Designing a minibinder against RlpA

The target is the probable endolytic peptidoglycan transglycosylase RlpA from Terriglobia, or possibly one domain of it.

Target sequence: MTPPVDGETGLASWYGHPYDGRQAADGEIYDMETMVAAHRTLPFQTRVLVENLDNGLSTEVRIIDRGPFVDGRIIDLSHAAAKQIALIGPGVAHVKLHLLSEPAQSTPAVFAVQVGAFADHANAVRLETQMRERFGAARIVRREGNPVLWRVLAGSAPTPEAAESLRADLDSRTFVVRIDDPSSN

Starting binder sequence: DNEELYEKLMKITDEVMDSGIKDPKEKAKELKEKLEKVEYLPEYAKIIEDAIEKLKEIAESEEDVDAEEKAYAAQIFYNHLYALEEANQ

Backbone model:
């Protein structure tokens, strides 16, 4: 297994409405007043210290969700976590991630590339079909919200680096993501 | 009050984003016009204007492939409104 993304830097924001009270990617209900966050590739339940490089404050979060899927953003914090590092007012901050612990892995990791997301399910199905033909594997993942988003994941790779190689043949709006449901295979 | 203002801005934003307007430029124009009619205190003006501009840029996108960025821009707008509500407690 590739080591977790320790020392990663990038932009952080936070998320509340409309996601508060809805199911997170790990299956639990997102309560924005708990110390949790979204990350694209860290295993769920990984504990991360988030250092706000703009002010030096830090907070600890547990990964429960997938995202963000926007260039330059590496983590979305709960309201409670964002408040601890004075992120609420600025809305965005430069952060550094320090890996504190990672749960034991019971199955091999699988990574894919998010190639699109759509409010219209039919558009997601069309892209999924194209991606399955091209890469041999594809799936649609539902993201709670208003509107609900239908995320299209292409390919299947055992490491983030292998998934990154799949991205080389795709446009710049794609993201490597960990596939999270072992039973979905 | 700020809770009422927040709820009004959210409702307007949701209605325009969920509308049947197909032309992205027309959608952005509708959003701007409706949000500009809402009365708010001068100290919020810059934050609201910046948020409106970001939503306008995103609403002008023509393709569903940008749905994550649209959702994220809306999230930033809601976050700004939420921060304003908290600041006046």
């Amino acid at each position: 297994m590739t080591p977790p993304v320790d020392g990663e830097t990038g932009l952080a924001s936070w998320y509340g409405h409309p996601y508060d009270g809805r199911q997170a990617a790990d299956g639990e209900i997102y309560d924005m007043e708990t110390m949790v966050a979204a990350h694209r590739t860290l295993p769920f339940q990984t504990r991360v210290l988030v250092e706000n490089l703009d002010n030096g404050l830090s907070t600890e979060v547990r990964i429960i969700d997938r995202g963000p899927f926007v260039d330059g953003r590496i983590i979305d914090l709960s309201h409670a976590a964002a408040k601890q590092i004075a992120l609420i007012g600025p809305g965005v901050a430069h952060v550094k991630l320090h890996l504190l612990s990672e749960p034991a892995q019971s199955t091999p990791a699988v990574f894919a590339v998010q190639v699109g997301a759509f409010a219209d399910h039919a558009n997601a199905v069309r892209l999924e079909t194209q991606m399955r033909e091209r890469f041999g594997a594809a799936r649609i993942v539902r993201r709670e919200g208003n509107p609900v988003l239908w995320r299209v994941l292409a390919g299947s790779a055992p490491t983030p680096e292998a998934a990154e190689s799949l991205r080389a043949d795709l446009d710049s709006r794609t993201f490597v993501v960990r596939i999270d449901d072992p039973s979905s295979n | 009050d700020n809770e009422e203002l927040y709820e009004k801005l959210m409702k307007i934003t949701d209605e325009v984003m969920d509308s049947g307007i197909k032309d992205p430029k027309e959608k952005a124009k509708e959003l701007k016009e409706k949000l500009e009619k809402v009365e708010y205190l001068p100290e919020y003006a810059k934050i609201i204007e910046d948020a409106i501009e970001k939503l306008k840029e995103i609403a002008e996108s023509e393709e569903d492939v940008d749905a994550e960025e649209k959702a994220y821009a809306a999230q930033i707008f809601y976050n700004h409104l939420y921060a304003l509500e908290e600041a006046n407690q």

All structures and binding effects described here are computed, and none has been measured.

What happens if we change Ile76 to Met, in the binder's fourth helix? The replacement is predicted to improve binding. Isoleucine grazes target Ser13, Arg73 and Val92, and methionine only Val92, so the contacts do not explain the gain. This design becomes the parent sequence, on which the next is built.

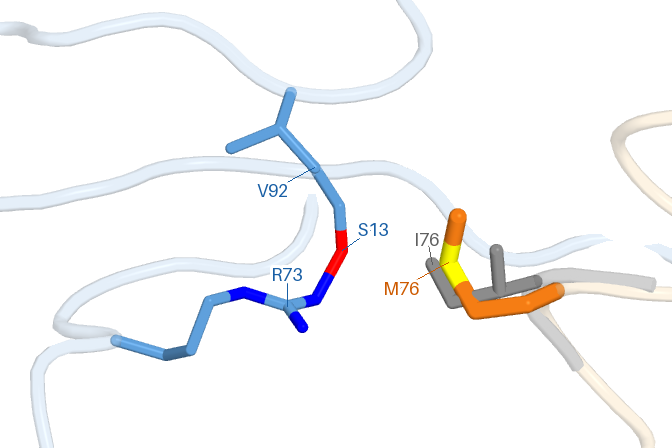
Ile76 to Met near target Ser13, Arg73 and Val92, with the old side chain gray, the new one orange and target residues blue. Dashes in these pictures mark polar contacts in a single prediction; only those that persist from model to model count as bonds in the text.

What about Asp66 to Ser, in a loop, with Ala67 to Gly and Tyr72 to Asp in helix 4? Predicted affinity increases, and all three are kept. Gly67 trades alanine's packing on target Ala117, Phe118 and Leu149 for a backbone-to-backbone hydrogen bond with Ala117, perhaps because glycine lets the chains approach closely. Asp72 still packs on target Val70, and turns tyrosine's hydrogen bond with target Arg73 into a salt bridge. Position 66 touches the target only lightly either way.

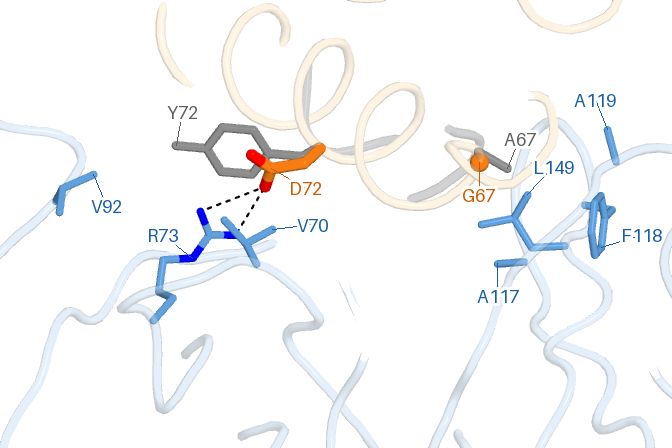
Tyr72 to Asp and Ala67 to Gly, with target Val70, Arg73, Ala117, Phe118 and Leu149.

Suppose we change Asp64 to Glu and Val65 to Asp in that loop, and Glu68 to Lys in helix 4? Predicted affinity is lower, so the parent sequence stays. The pose shifts, Glu64 pairs with target Arg126, and Asp65 hydrogen-bonds to target Ala119, Asp120 and Asn123. But Lys68 gives up glutamate's hydrogen bond to target Gln114 and salt bridge with Arg151, and helix 1 leaves target His17. A positive charge may be ill suited to a site beside arginine.

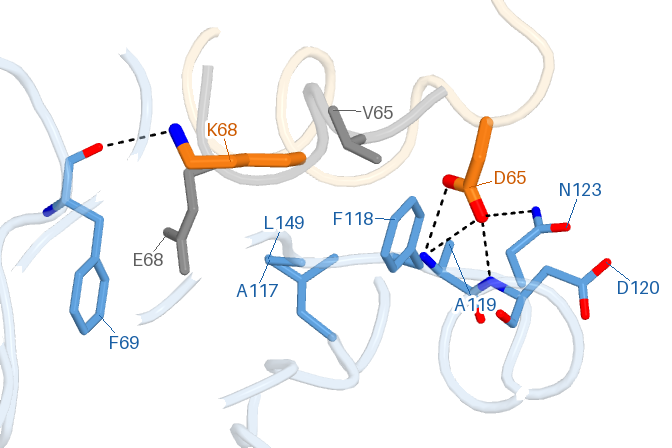
Glu68 to Lys and Val65 to Asp, with target Phe69, Ala119, Asp120, Asn123 and Leu149.

How do Met17 to Lys in helix 1, Asp64 to Leu in the loop and Glu86 to Val in helix 4 fare? They are predicted to be severely damaging and are dropped. Valine cannot make the salt bridge that Glu86 forms with target Lys83, but the model finds no reliable placement for the binder, so the cause is uncertain.

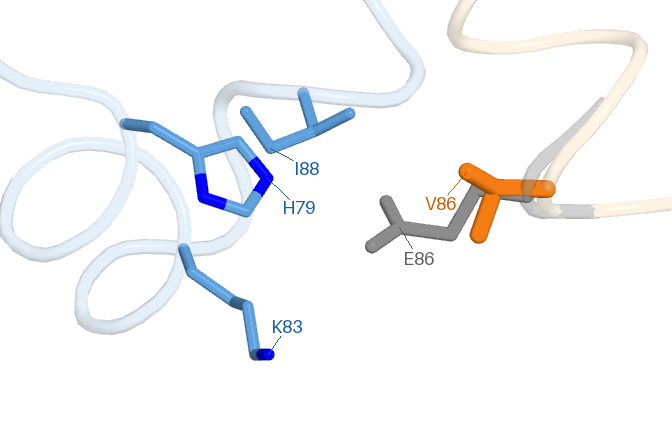
Glu86 to Val, with target His79, Lys83 and Ile88.

What follows from Ile48 to Val, in helix 3, and Asp64 to Pro? Predicted affinity is much higher, giving a new parent sequence. Neither position contacts the target consistently, before or after. Elsewhere, binder Asp18 gains a hydrogen bond to target Asn146, and binder Lys22 settles against target Ala119 and Asp120. Proline may stiffen the loop and help seat the binder, though its effect cannot be separated from valine's.

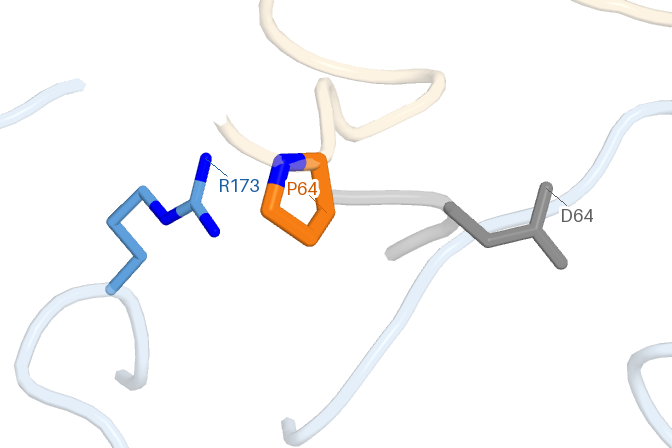
Asp64 to Pro with target Arg173, the old binder laid onto the new pose.

And Met17 to Asn, with Glu63 to Trp in the loop and Asn79 to Tyr in helix 4? These are predicted to impair binding greatly, and none is kept. In the parent sequence, Met17 rests on target Asn146, and Asn79 hydrogen-bonds to the backbone of target Trp14. Tyrosine may be too large for that spot, but no trustworthy complex emerges to show it.

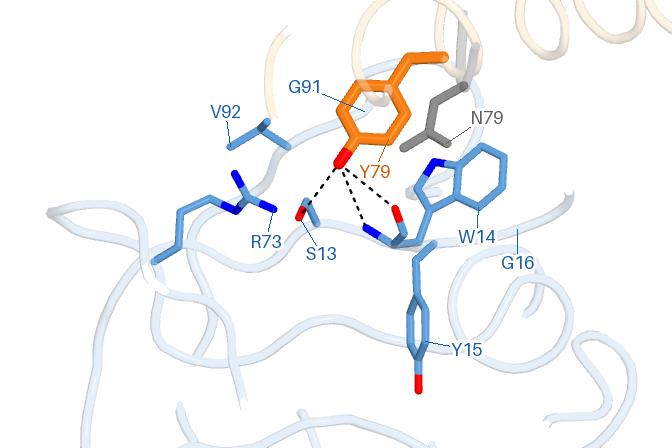
Asn79 to Tyr, with target Ser13, Trp14, Tyr15 and Gly16.

What do we get from Glu15 to Asp in helix 1, with Lys70 to Met and His80 to Phe in helix 4? The combination is predicted to be advantageous and becomes the parent sequence. Histidine only brushes target Pro90 and Gly91, whereas phenylalanine packs against both. A nonpolar ring suits this patch and is the likeliest contributor, since Asp15 and Met70 make no lasting contact.

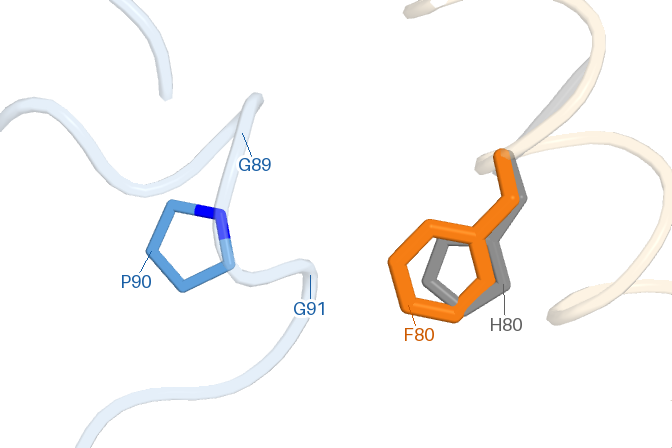
His80 to Phe, with target Gly89, Pro90 and Gly91.

Now what of Lys22 to Asp, in the loop after helix 1, with Asn79 to Asp and Tyr82 to Trp in helix 4? Predicted affinity decreases, and the design is set aside. Asp22 gains hydrogen bonds around target Ala119, but Asp79 moves its backbone bonding from target Trp14 to Gly16 and His17, and Trp82 loses tyrosine's packing on that tryptophan. Binder Met10, Asp14 and Gln75 lose their contacts with target His17, so the new bonds seem to come at the expense of established ones.

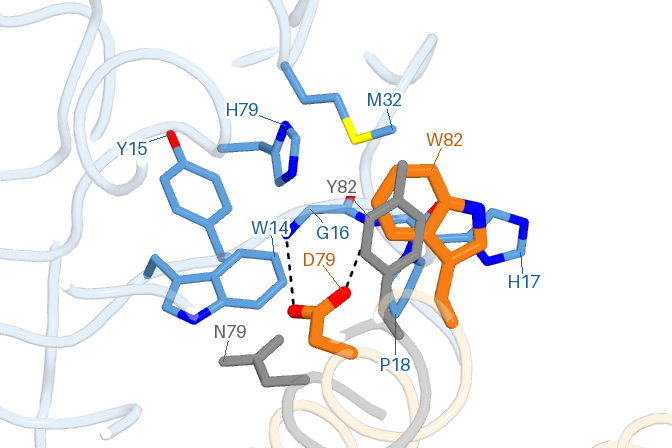
Asn79 to Asp and Tyr82 to Trp, with target Trp14, Gly16, His17, Met32 and His79.

What does Tyr82 to Phe do alone? It is predicted to be tolerated, with no clear gain, so tyrosine stays. Both rings pack on target Trp14, Met32 and His79, which suggests that the hydroxyl adds little.

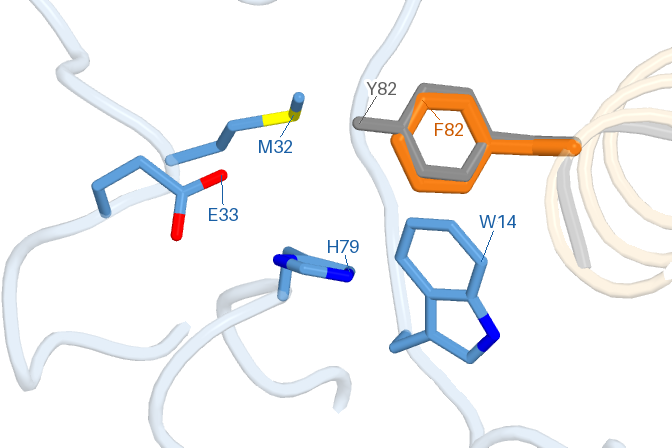
Tyr82 to Phe, with target Trp14, Met32, Glu33 and His79.

How does helix 4 take Ala71 to Gly, Tyr78 to Glu and Glu86 to Phe? Predicted affinity is far lower, and the parent sequence stands. The design removes the Tyr78 ring from target His17 and Pro18, and the Glu86 hydrogen-bond partner from target His79, while glycine may loosen the helix. With no dependable pose, these remain possibilities.

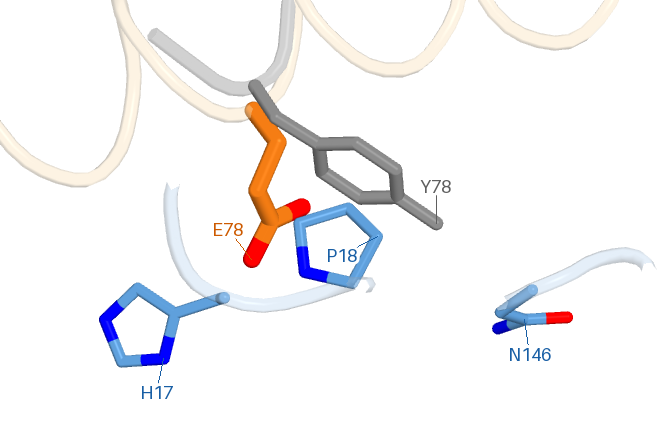
Tyr78 to Glu, with target His17, Pro18 and Asn146.

What if Met10 to His and Met17 to Thr, both in helix 1, accompany Gly67 to Ile? They are predicted to impair binding severely and are discarded. The methionines' contacts with target His17 and Asn146 vanish. Ile67 packs on target Ala117, Phe118, Ala119 and Leu149, but the backbone hydrogen bond to Ala117 is gone. As with the earlier alanine, a side chain here may hold the backbones apart.

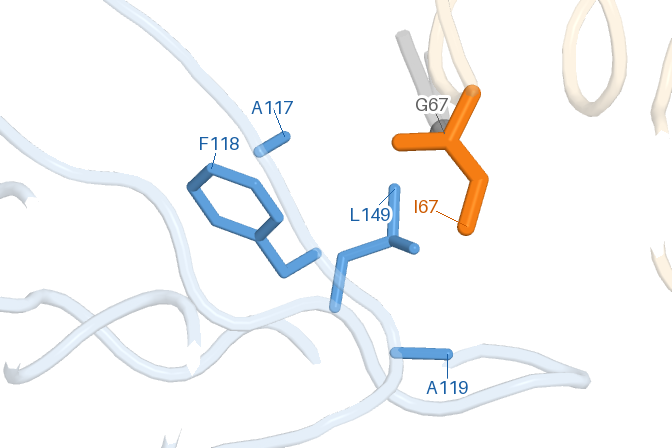
Gly67 to Ile, with target Ala117, Phe118, Ala119 and Leu149.

Where do Asp18 to Ser in helix 1, Lys27 to Phe in helix 2 and Met76 to Ile lead? Predicted affinity decreases sharply, so none is carried forward. Ser18 loses aspartate's hold on target Asn146, and Phe27 finds no partner. In the parent sequence Met76 now packs on target Val92, which isoleucine fails to do. The reach of an unbranched side chain may matter, in keeping with the first design.

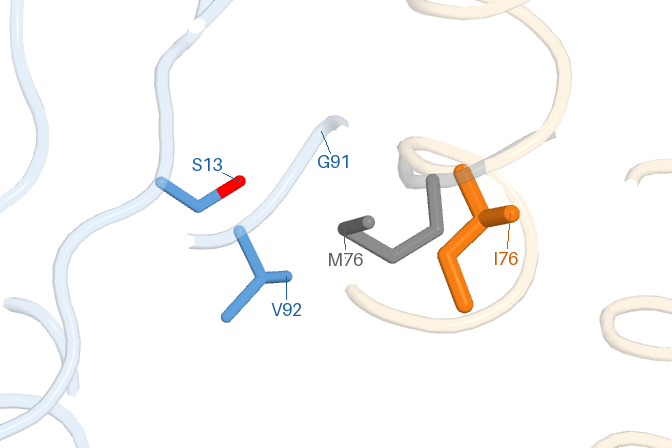
Met76 to Ile, with target Ser13, Gly91 and Val92.

What about Lys27 to Arg, Glu68 to Asp and Tyr82 to Asp? This design is predicted to be very damaging and is not kept. Arg27 gains packing on target Pro147, and Asp68 retains the bonds to target Gln114 and Arg151 while losing touch with Ala117. Asp82 merely skims target Trp14 and His17, leaving Met32 and His79 behind. Losing the aromatic ring is a plausible cause.

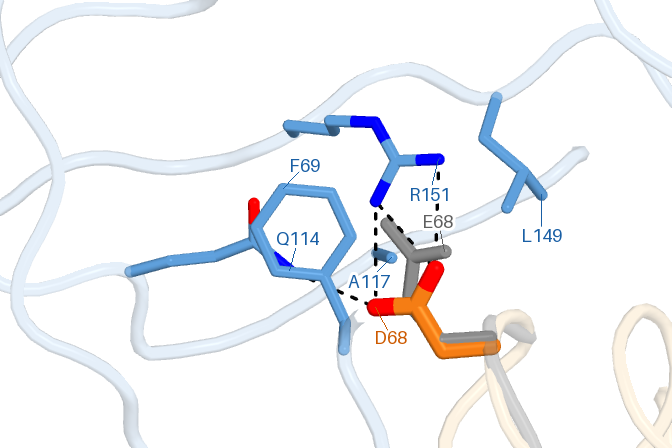
Glu68 to Asp, with target Phe69, Gln114, Ala117, Leu149 and Arg151.

How do Met17 to Tyr and Glu68 to Tyr compare with the parent sequence? Predicted affinity is much lower, and both are dropped. Tyr17 extends methionine's contact with target Asn146 to Pro18 and Pro147, and Tyr68 exchanges glutamate's polar bonds for broader packing that includes target Arg143 and Leu149. Meanwhile binder Asp14 and Gln75 lose their hydrogen bonds to target His17. The bulky rings may nudge the binder out of position.

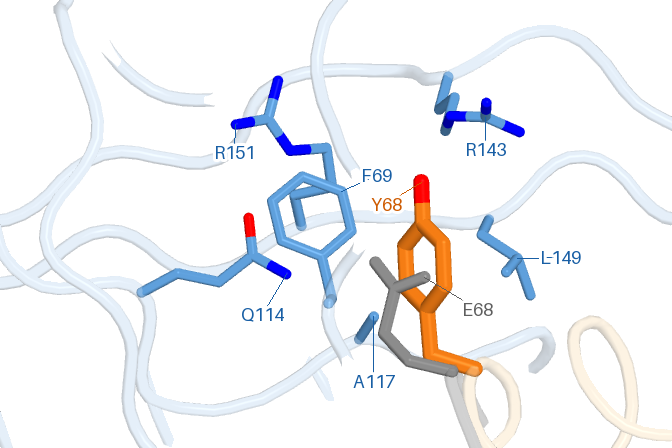
Glu68 to Tyr, with target Phe69, Gln114, Arg143, Leu149 and Arg151.

Suppose we change Asp14 to Gly, in helix 1, and Asn79 to Ile? The pair is predicted to impair binding greatly and is rejected. Glycine loses the hydrogen bond to target His17. Isoleucine still packs on target Trp14, but its nonpolar side chain cannot bond to the backbone there. Binder Gln75 and Tyr78 also lose contact with target His17, so either replacement may unsettle this region.

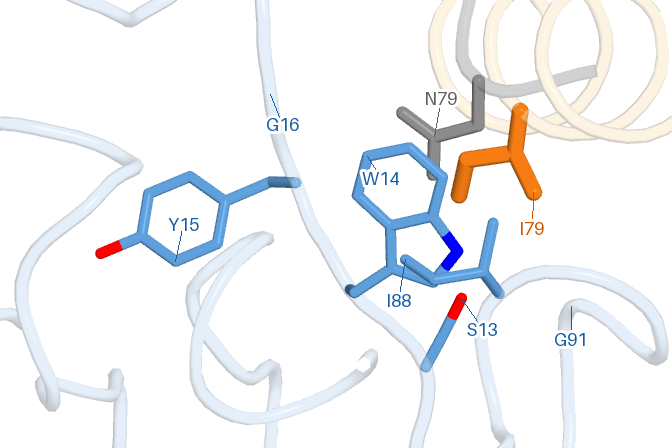
Asn79 to Ile, with target Ser13, Trp14, Tyr15 and Gly16.

What is the effect of Lys27 to Glu alone? Predicted affinity is essentially unchanged, and lysine stays. Both side chains only graze target Pro147, so charge seems to matter little at this edge of the interface.

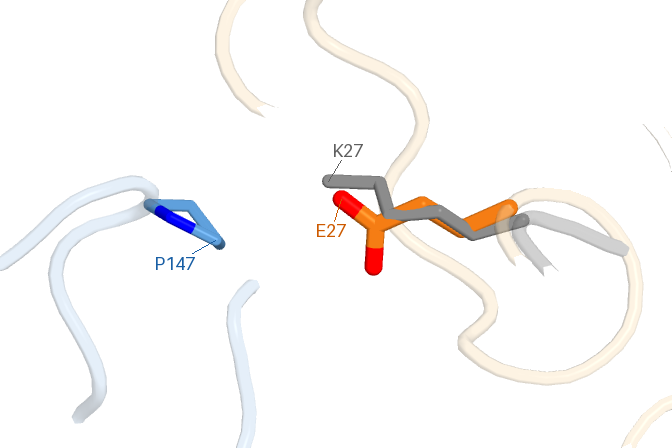
Lys27 to Glu beside target Pro147.

And Glu68 to Leu together with Tyr82 to Phe? The pair is predicted to be tolerated but no better, so the parent sequence remains. Phe82 keeps tyrosine's contacts, as it did alone. Leu68 gives up the bonds to target Gln114 and Arg151, yet still packs on Phe69 and Ala117 and adds Arg143 and Leu149. Nonpolar contact apparently compensates, so the salt bridge does not look essential.

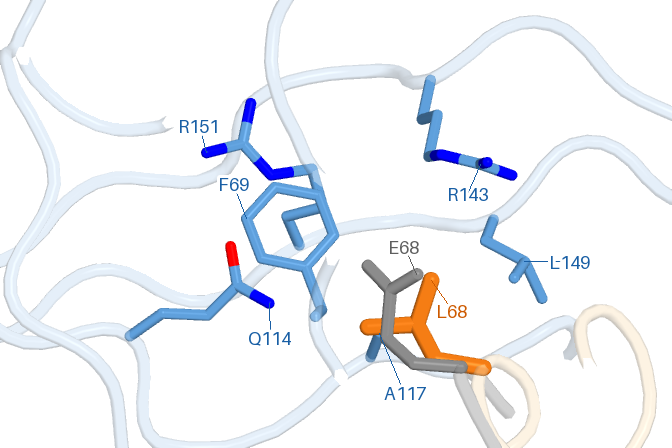
Glu68 to Leu, with target Phe69, Ala117, Arg143, Leu149 and Arg151.

The best design is therefore the seventh, with a confidently modelled interface and much higher predicted affinity than the start. It carries Glu15 to Asp, Ile48 to Val, Asp64 to Pro, Asp66 to Ser, Ala67 to Gly, Lys70 to Met, Tyr72 to Asp, Ile76 to Met and His80 to Phe.

Its sequence is: DNEELYEKLMKITDDVMDSGIKDPKEKAKELKEKLEKVEYLPEYAKIVEDAIEKLKEIAESEEPVSGEEMADAAQMFYNFLYALEEANQ

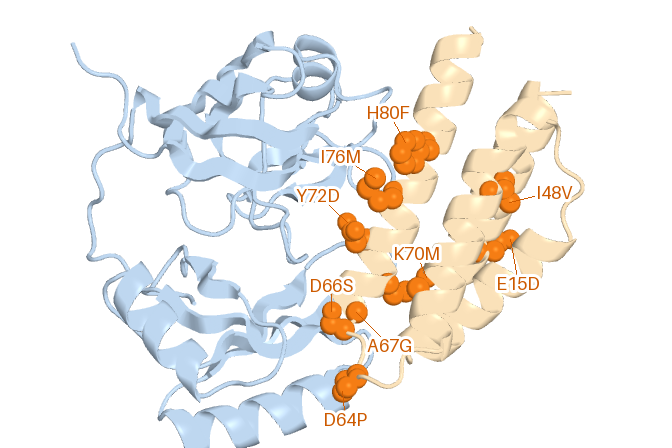
The whole final complex, with the target pale blue, the binder pale orange and side chains that differ from the start as orange spheres.

What, then, does this target want from a binder? The predictions favor an interface carried by helix 4. They favor glycine at binder position 67 against the backbone of target Ala117, glutamate or leucine at 68 by target Phe69, and aspartate at 72 opposite target Arg73. Further along, they favor methionine at 76 on target Val92, asparagine at 79 for the backbone of target Trp14, and phenylalanine at 80 on target Pro90 and Gly91. Tyrosine at 78 covers target His17 and Pro18, tyrosine or phenylalanine at 82 meets target Trp14, Met32 and His79, and glutamate at 86 bonds to that histidine. In support, binder Met10 and Asp14 hold target His17, binder Met17 and Asp18 meet target Asn146, and proline is favored in the loop at 64.

The predictions argue against bulk at 67, lysine or tyrosine at 68, replacing Asn79, stripping the rings from 78 or 82, and adding contacts at the cost of those around target His17. Most of these preferences are inferred from combined replacements, so they are less certain than those tested alone at 27, 76 and 82.